Side-chain replacements in a minibinder against Mobilization protein

The target is Mobilization protein, or possibly one domain of it.

Target sequence: MSEQNTFVASDETVGRNHKPNRKAPKQISFRVSESEYLKLQQSAETLNMSVPAFVKKKAQGARLVAPKLDQATRQSVAKDLSMLGANANQIAKYCNQHQHESPNYEALERNISELRERLDEIWNMIQK

Starting binder: SELENARRRVYALLDKMEELAKRPGGRKGLAELAKEFKRELAEVLEEIGESEEEFEEFKRAFEEEREEQ

Folding the sequences together gives this model.
Amino acid sequence: MSEQNTFVASDETVGRNHKPNRKAPKQISFRVSESEYLKLQQSAETLNMSVPAFVKKKAQGARLVAPKLDQATRQSVAKDLSMLGANANQIAKYCNQHQHESPNYEALERNISELRERLDEIWNMIQK
Amino acid sequence: SELENARRRVYALLDKMEELAKRPGGRKGLAELAKEFKRELAEVLEEIGESEEEFEEFKRAFEEEREEQ
């Protein structure tokens, strides 16, 4: 059995901040390449976890950062968010171009109401 | 959650934009709020992507170990 690329994951390092749990007597070990370890380290640091705690939670199926959306839905949401951002940018450009004039308040209110309606639709997709 | 916090910030900006759109002196403030709104949308997009990217990164590392058998 090759022990190369084995990453050491210790149950004793589960991310309890103040009172470490010492009731985890079993240790699991495996090897990873250096590049794999660096990626795990970066991911764990992003979540403010130790590498062993991060790996343990992922392996247990605890969804710290489970994808809330499948990839197709995520791509659709991203497209809609980008379009919404473009609409907001158009509102900003209109306001900057007409800062010396009386704007069409009804058109501004309508455009902002449309932002809200679109955002509501997007958020419904996120929450499904 | 971070996503729920982003939701609250985005909707709060919309509320402020709606208020400024009703006032005759609000154009410059409204432009700045619209730019902040766009920035917050980018935060929502990153939050969704970072979550999926982190999960996929874990899966990839696990699969690479199996392939090196």

All structures and changes in binding described here are computed, and none has been confirmed by measurement.

With Pro24→Glu/Ala61→Met in the binder, predicted binding is stronger than for the starting design. Ala61, in helix 3, has no steady contact, whereas the longer Met packs on target Ala78 and Lys79, plausibly adding buried surface. Loop position 24 only grazes target Tyr105 either way. The pose also shifts, and binder Glu50, Glu54 and Phe58 engage target Arg74. This mutant becomes the reference, the design on which further replacements are made.

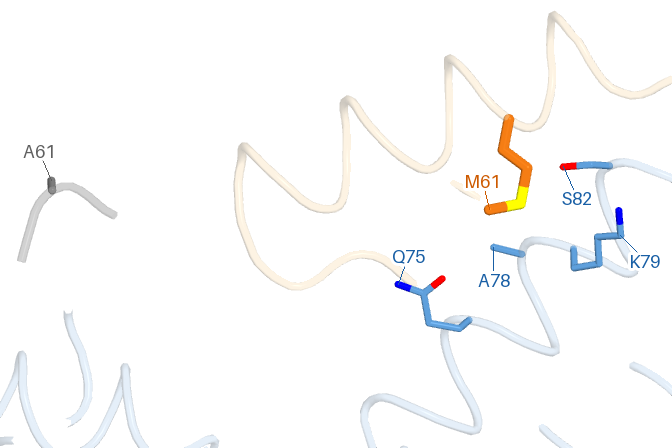
Ala61→Met near target Gln75, Ala78, Lys79 and Ser82, with the old side chain gray (overlaid on the new pose), the new one orange and target residues blue. Dashes in these pictures mark polar contacts in a single prediction; a bond that most other predictions lack is treated as absent in the text.

The predicted effect of Gly49→Ser/Ser51→Asp/Glu65→Ala on affinity is beneficial. In helix 3, Ala65 keeps the contact with target Ser82 but gives up Met83. In the loop, Ser49 brushes target Arg63 and position 51 stays free. These contacts do not explain the gain, and the mutant becomes the reference.

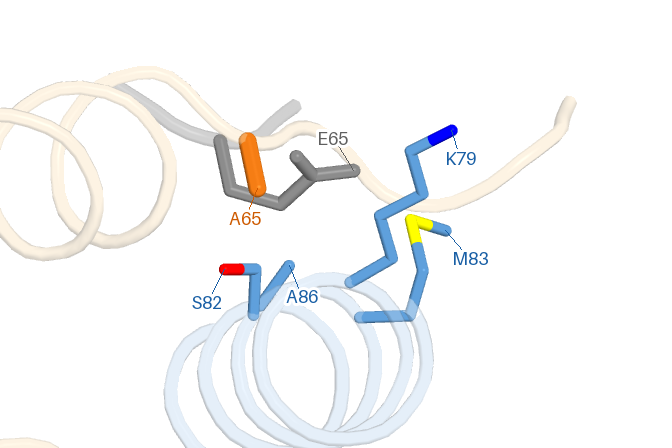
Glu65→Ala near target Lys79, Ser82, Met83 and Ala86.

According to the model, Glu18→Tyr/Glu52→Asn likely has no effect on binding. Position 18, in helix 1, trades a salt bridge with target Arg116 for aromatic packing on Glu109 and Ile112, which may compensate. Position 52 has no steady contact before or after. The reference stands.

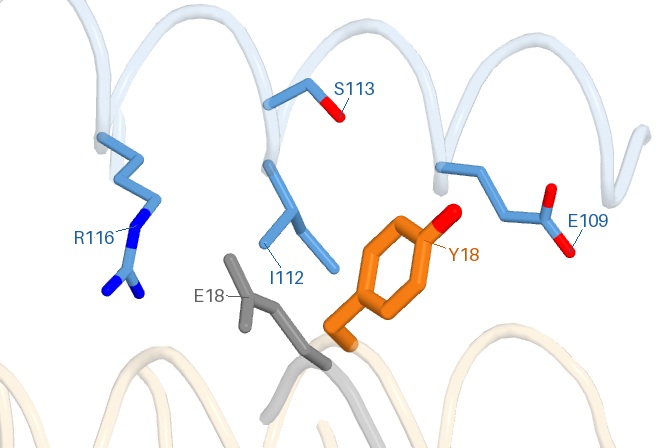
Glu18→Tyr near target Glu109, Ile112 and Arg116.

The Arg7→Gln/Ala21→Leu/Glu47→Asp/Ser49→Asp mutant is predicted to underperform the reference by a wide margin. Gln7 adds a hydrogen bond to target Trp123, Leu21 packs on Tyr105, Leu108 and Glu109, and Asp49 pairs with Arg74, while Asp47 loses a faint contact with Arg63. However, the pose shifts and binder Ile48 leaves target Leu69 and Val77. That lost hydrophobic packing may outweigh the gains, and the mutant is dropped.

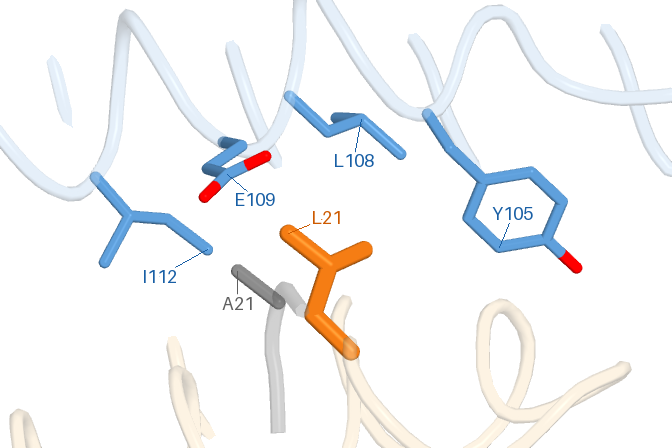
Ala21→Leu near target Tyr105, Leu108, Glu109 and Ile112.

Lys38→Arg/Leu45→Val, both in helix 2, is computed to be affinity-neutral. Arg38 still lies against target Gly85 and adds a hydrogen bond to its backbone. The shorter Val45 keeps target Leu81 but loses Ala78, which binder Ile48 picks up, perhaps offsetting the loss. The reference is unchanged.

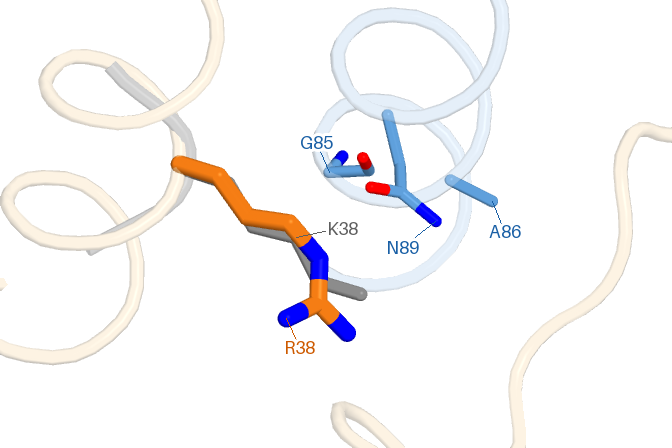
Lys38→Arg near target Gly85, Ala86 and Asn89.

With Ala31→Gln/Ser49→Trp, the binder's modelled hold is much looser. Gln31, in helix 2, meets target Ala92 as Ala did, and Trp49 only skims Arg74. The pose shifts, parting binder Leu14 from target Leu119 and binder Lys35 from target Ala92. Added bulk at either site may disturb the fit, and neither replacement is kept.

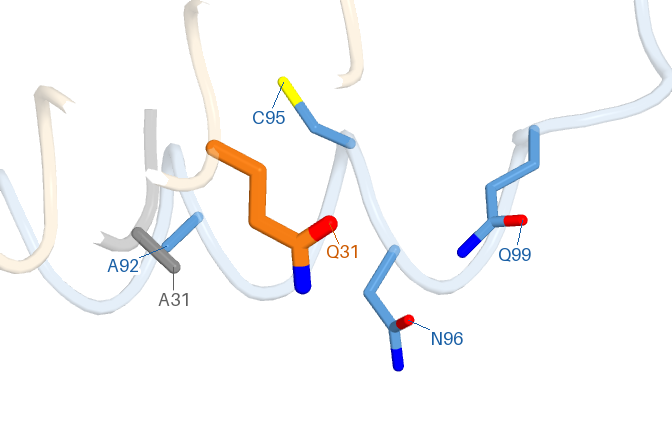
Ala31→Gln near target Ala92, Cys95 and Asn96, with the old binder overlaid on the new pose.

With Met17→Leu/Glu52→Trp/Phe58→Glu in place, predicted binding is far weaker than for the reference. Leu17 retains target Ile112, and Trp52 gains Gln71 and Arg74. In helix 3, Glu58 gives up the aromatic ring's packing on target Arg74, Gln75 and Ala78 and meets target Lys58 instead. A charged group is probably a poor substitute for that ring, though helices 1 and 2 also lose contacts. The mutant is discarded.

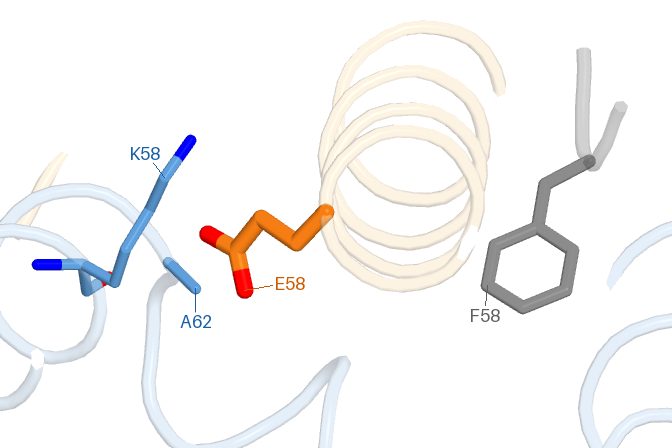
Phe58→Glu near target Lys58 and Ala62, with the old binder overlaid on the new pose.

The expected effect of Tyr11→Met/Leu41→Gln/Leu45→Trp on affinity is strongly detrimental. Met11 keeps target Leu119 but lacks the hydroxyl that bonded to Asp120. Gln41 leaves target Leu84 for Leu81 and its backbone, putting a polar group in a hydrophobic patch, and bulky Trp45 extends to Ser82. Helix 2 also loses packing on target Ala92 and Ile112. Any of the three could contribute, and the reference stands.

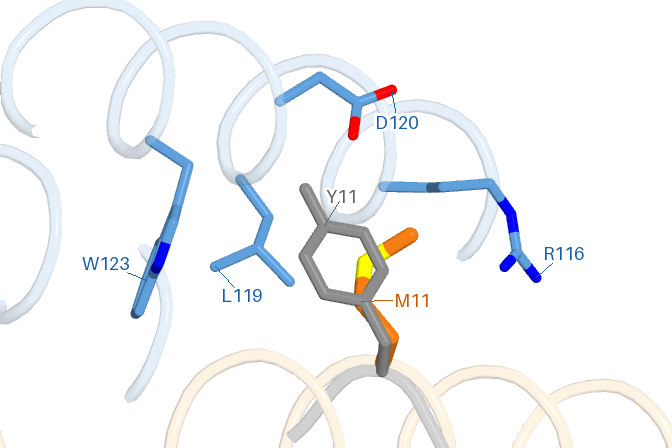
Tyr11→Met near target Arg116, Leu119, Asp120 and Trp123.

The model indicates that Met17→Val/Ala31→Ile/Glu68→Met likely diminishes binding greatly. Val17 still touches target Ile112, Ile31 moves from Ala92 to Asn96, and Met68 loses the contact Glu made with Met83. Both mutants that enlarge Ala31 fare badly, as do both that replace Met17, suggesting a close fit at these sites, although neither is changed alone. Nothing is carried forward.

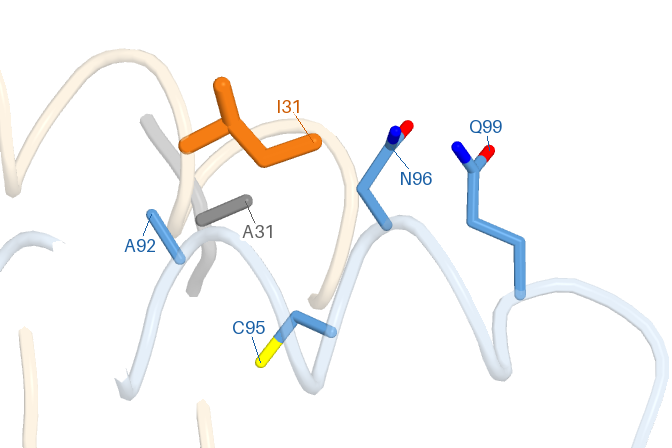
Ala31→Ile near target Ala92, Cys95 and Asn96.

In predicted binding, the Arg23→Leu/Asp51→Met/Glu54→Arg mutant falls far below the reference. The loop replacements at 23 and 51 leave their own contacts unchanged. Reversing the charge at 54, in helix 3, removes a salt bridge with target Arg74, and binder Glu50 loses its bridge too as the pose shifts. Repulsion between arginines is a plausible cause, and the mutant is dropped.

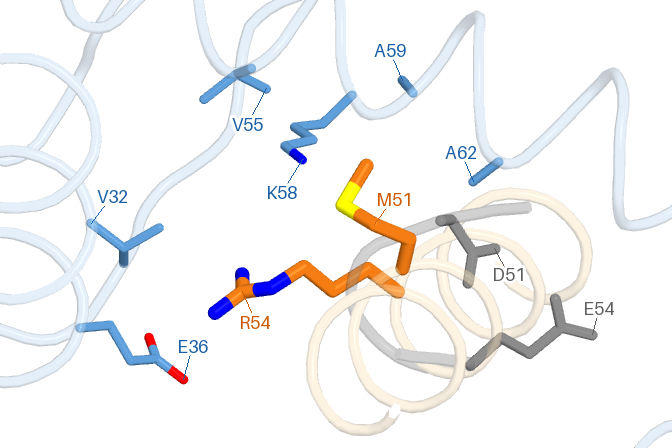
Glu54→Arg and Asp51→Met near target Val55, Lys58, Ala59 and Ala62, with the old binder overlaid on the new pose.

Glu18→Arg/Glu57→Leu/Phe62→Ala is computed to be affinity-reducing. Arg18 exchanges target Arg116 for a salt bridge with Glu109 and a hydrogen bond to Ser113, while Leu57 loses a light touch on Gln75. In helix 3, Ala62 keeps target Ser82 but loses the ring's packing on Leu81 and Gly85. Since position 18 has already tolerated losing its acid, the missing ring seems the likelier cause. The reference stays.

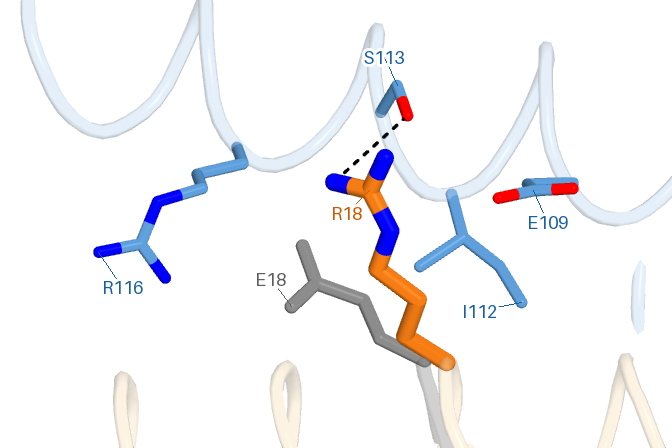
Glu18→Arg near target Glu109, Ser113 and Arg116.

Glu46→Pro/Glu52→Asp/Glu57→Arg leaves the modelled hold neither tighter nor looser. Pro46 loses a marginal contact with target Arg63, Asp52 remains free, and Arg57 forms a hydrogen bond with Gln75. These positions appear peripheral, and the replacements are not kept.

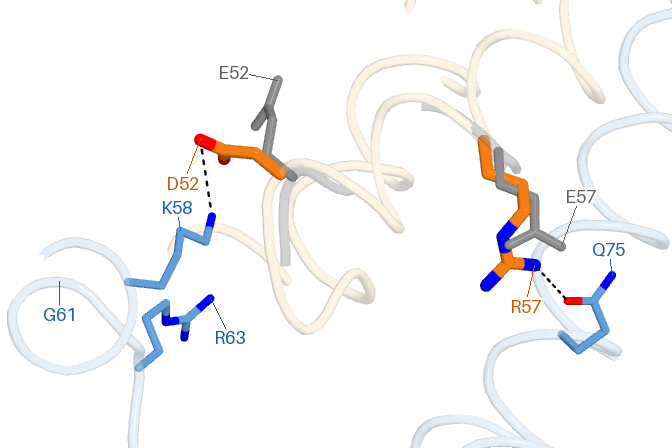
Glu52→Asp and Glu57→Arg near target Lys58, Arg63 and Gln75.

With Ala34→Val/Arg66→His in place, predicted binding is about the same as for the reference. Val34, in helix 2, adds target Ala88 to its contact with Ala92. His66 packs on target Gly85 and Ala86, where Arg made only slight contact, and hydrogen-bonds to Ala86 and Asn89. Losses at binder Lys35, Lys38 and Glu50 may cancel these gains. The reference stands.

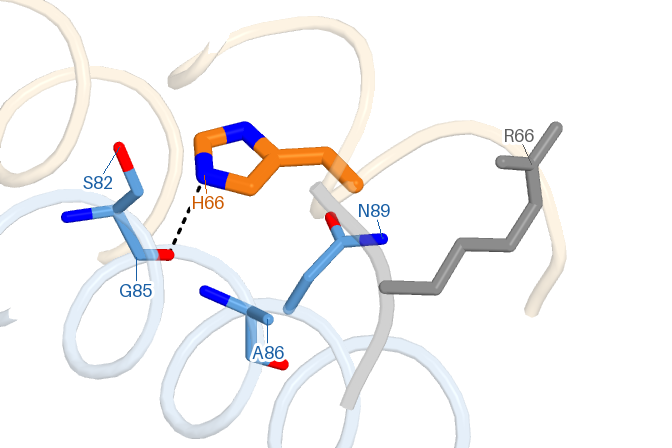
Arg66→His near target Gly85, Ala86 and Asn89, with the old binder overlaid on the new pose.

The predicted effect of Glu52→Asp/Phe58→Val on affinity is strongly detrimental. Asp52 gains a salt bridge with target Arg74, but Val58 reaches only Ala78, losing Arg74 and Gln75. Because Asp52 also occurs in a neutral mutant, suspicion falls on position 58, where a small hydrophobic side chain seems unable to replace the ring. The mutant is discarded.

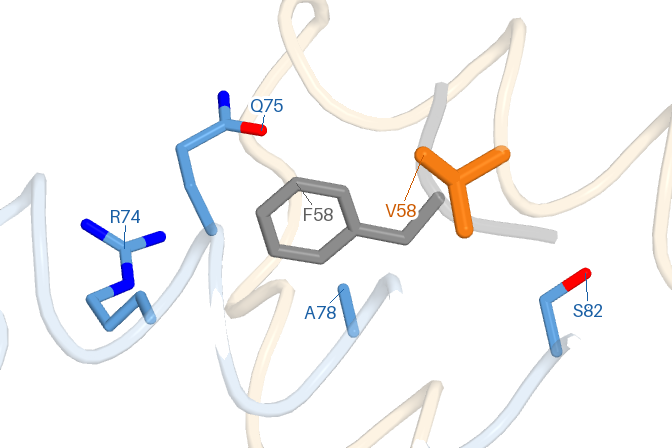
Phe58→Val near target Arg74, Gln75 and Ala78.

According to the model, Arg27→Leu/Lys38→Asn/Arg66→Val/Gln69→Ser likely enhances binding. Leu27, in helix 2, gives up a hydrogen bond to target Tyr105 but adds His98 to its packing on Cys95 and Pro103. Asn38 bonds to the backbone of target Gly85. Val66 packs on target Gly85 and Asn89, and the previously free terminal position, now Ser69, lies on Ala86 and Gln90 and hydrogen-bonds to Asn89 and Lys93. Shorter side chains may let these regions sit closer, though no replacement can be credited alone. This mutant becomes the reference.

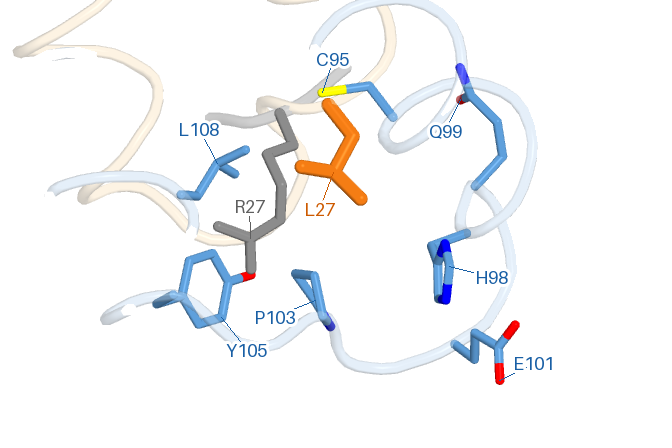
Arg27→Leu near target Cys95, His98, Pro103 and Tyr105.

The Leu41→Phe/Leu45→Val mutant is predicted to underperform the reference. Phe41 adds target Leu81 to its contact with Leu84, but Val45 loses Ala78 and scarcely reaches Leu81. Val45 was tolerated earlier, so the ring at 41, or the combination, may fit poorly. Both leucines are retained.

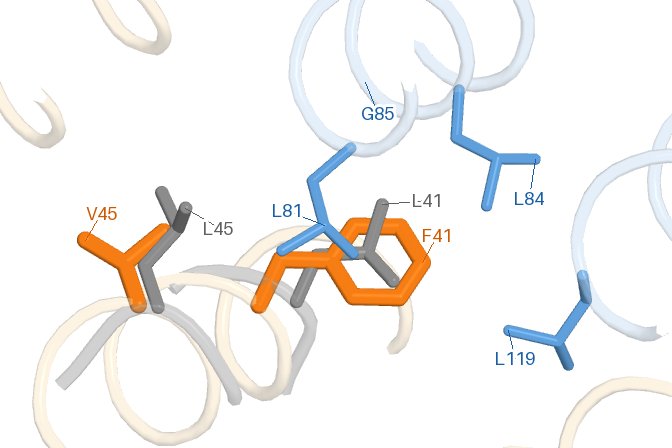
Leu41→Phe and Leu45→Val near target Leu81, Leu84 and Gly85, with the old binder overlaid on the new pose.

Val10→Ala/Leu30→Ile/Ala34→Val/Asn38→Leu is computed to be affinity-neutral. Ala10 nearly loses target Leu119, Ile30 loses Ile112, and Leu38 packs on Gly85 without the hydrogen bond. Val34 gains target Ala88 and binder Phe37 reaches target Leu119, which may balance the losses. The reference is unchanged.

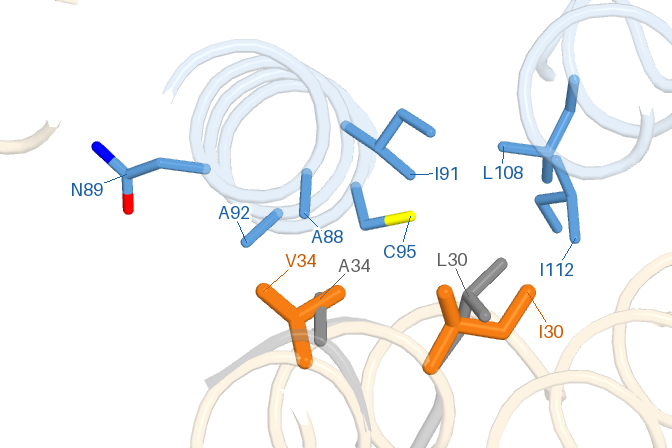
Leu30→Ile and Ala34→Val near target Ala88, Ala92, Cys95, Leu108 and Ile112.

The best design overall carries Pro24→Glu/Arg27→Leu/Lys38→Asn/Gly49→Ser/Ser51→Asp/Ala61→Met/Glu65→Ala/Arg66→Val/Gln69→Ser. It is predicted to bind far better than the starting design, and its interface is modelled with confidence.

Final binder: SELENARRRVYALLDKMEELAKREGGLKGLAELAKEFNRELAEVLEEISEDEEEFEEFKRMFEEAVEES

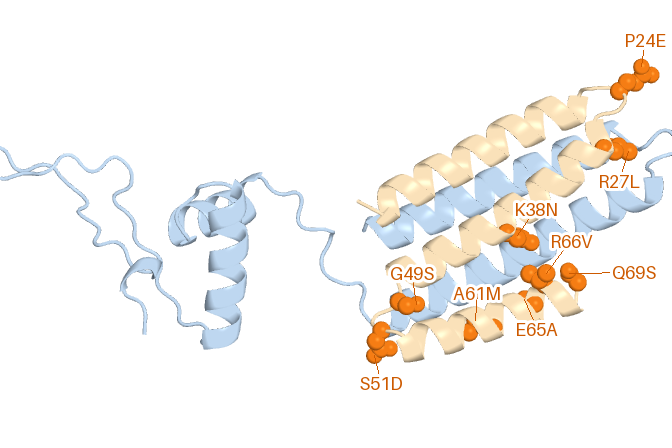
The final complex, with the target pale blue, the binder pale orange and side chains that differ from the start as orange spheres.

The predictions favor a binder that covers the target's helices with hydrophobic side chains. In helix 1, Tyr11, Leu14 and Met17 cover target Ile112, Leu115, Arg116 and Leu119, with Tyr11 also bonding to Asp120. In helix 2, Leu27 and Leu30 surround target Cys95, a small residue at 31 faces Ala92, and Phe37, Leu41, Leu45 and Ile48 cover the patch from Val77 to Ala88. In helix 3, the favored side chains are aromatic at 58 and 62 and Met at 61, with compact residues at 65, 66 and the terminal 69. Acids at binder 50 and 54 suit target Arg74, whereas 34, 38 and 52 accept some variety. Although inferred from combined replacements, the changes the predictions disfavor are removing either helix 3 ring, reversing the charge at 54, enlarging 31 or Ser49, and replacing Tyr11, Met17 or Leu41.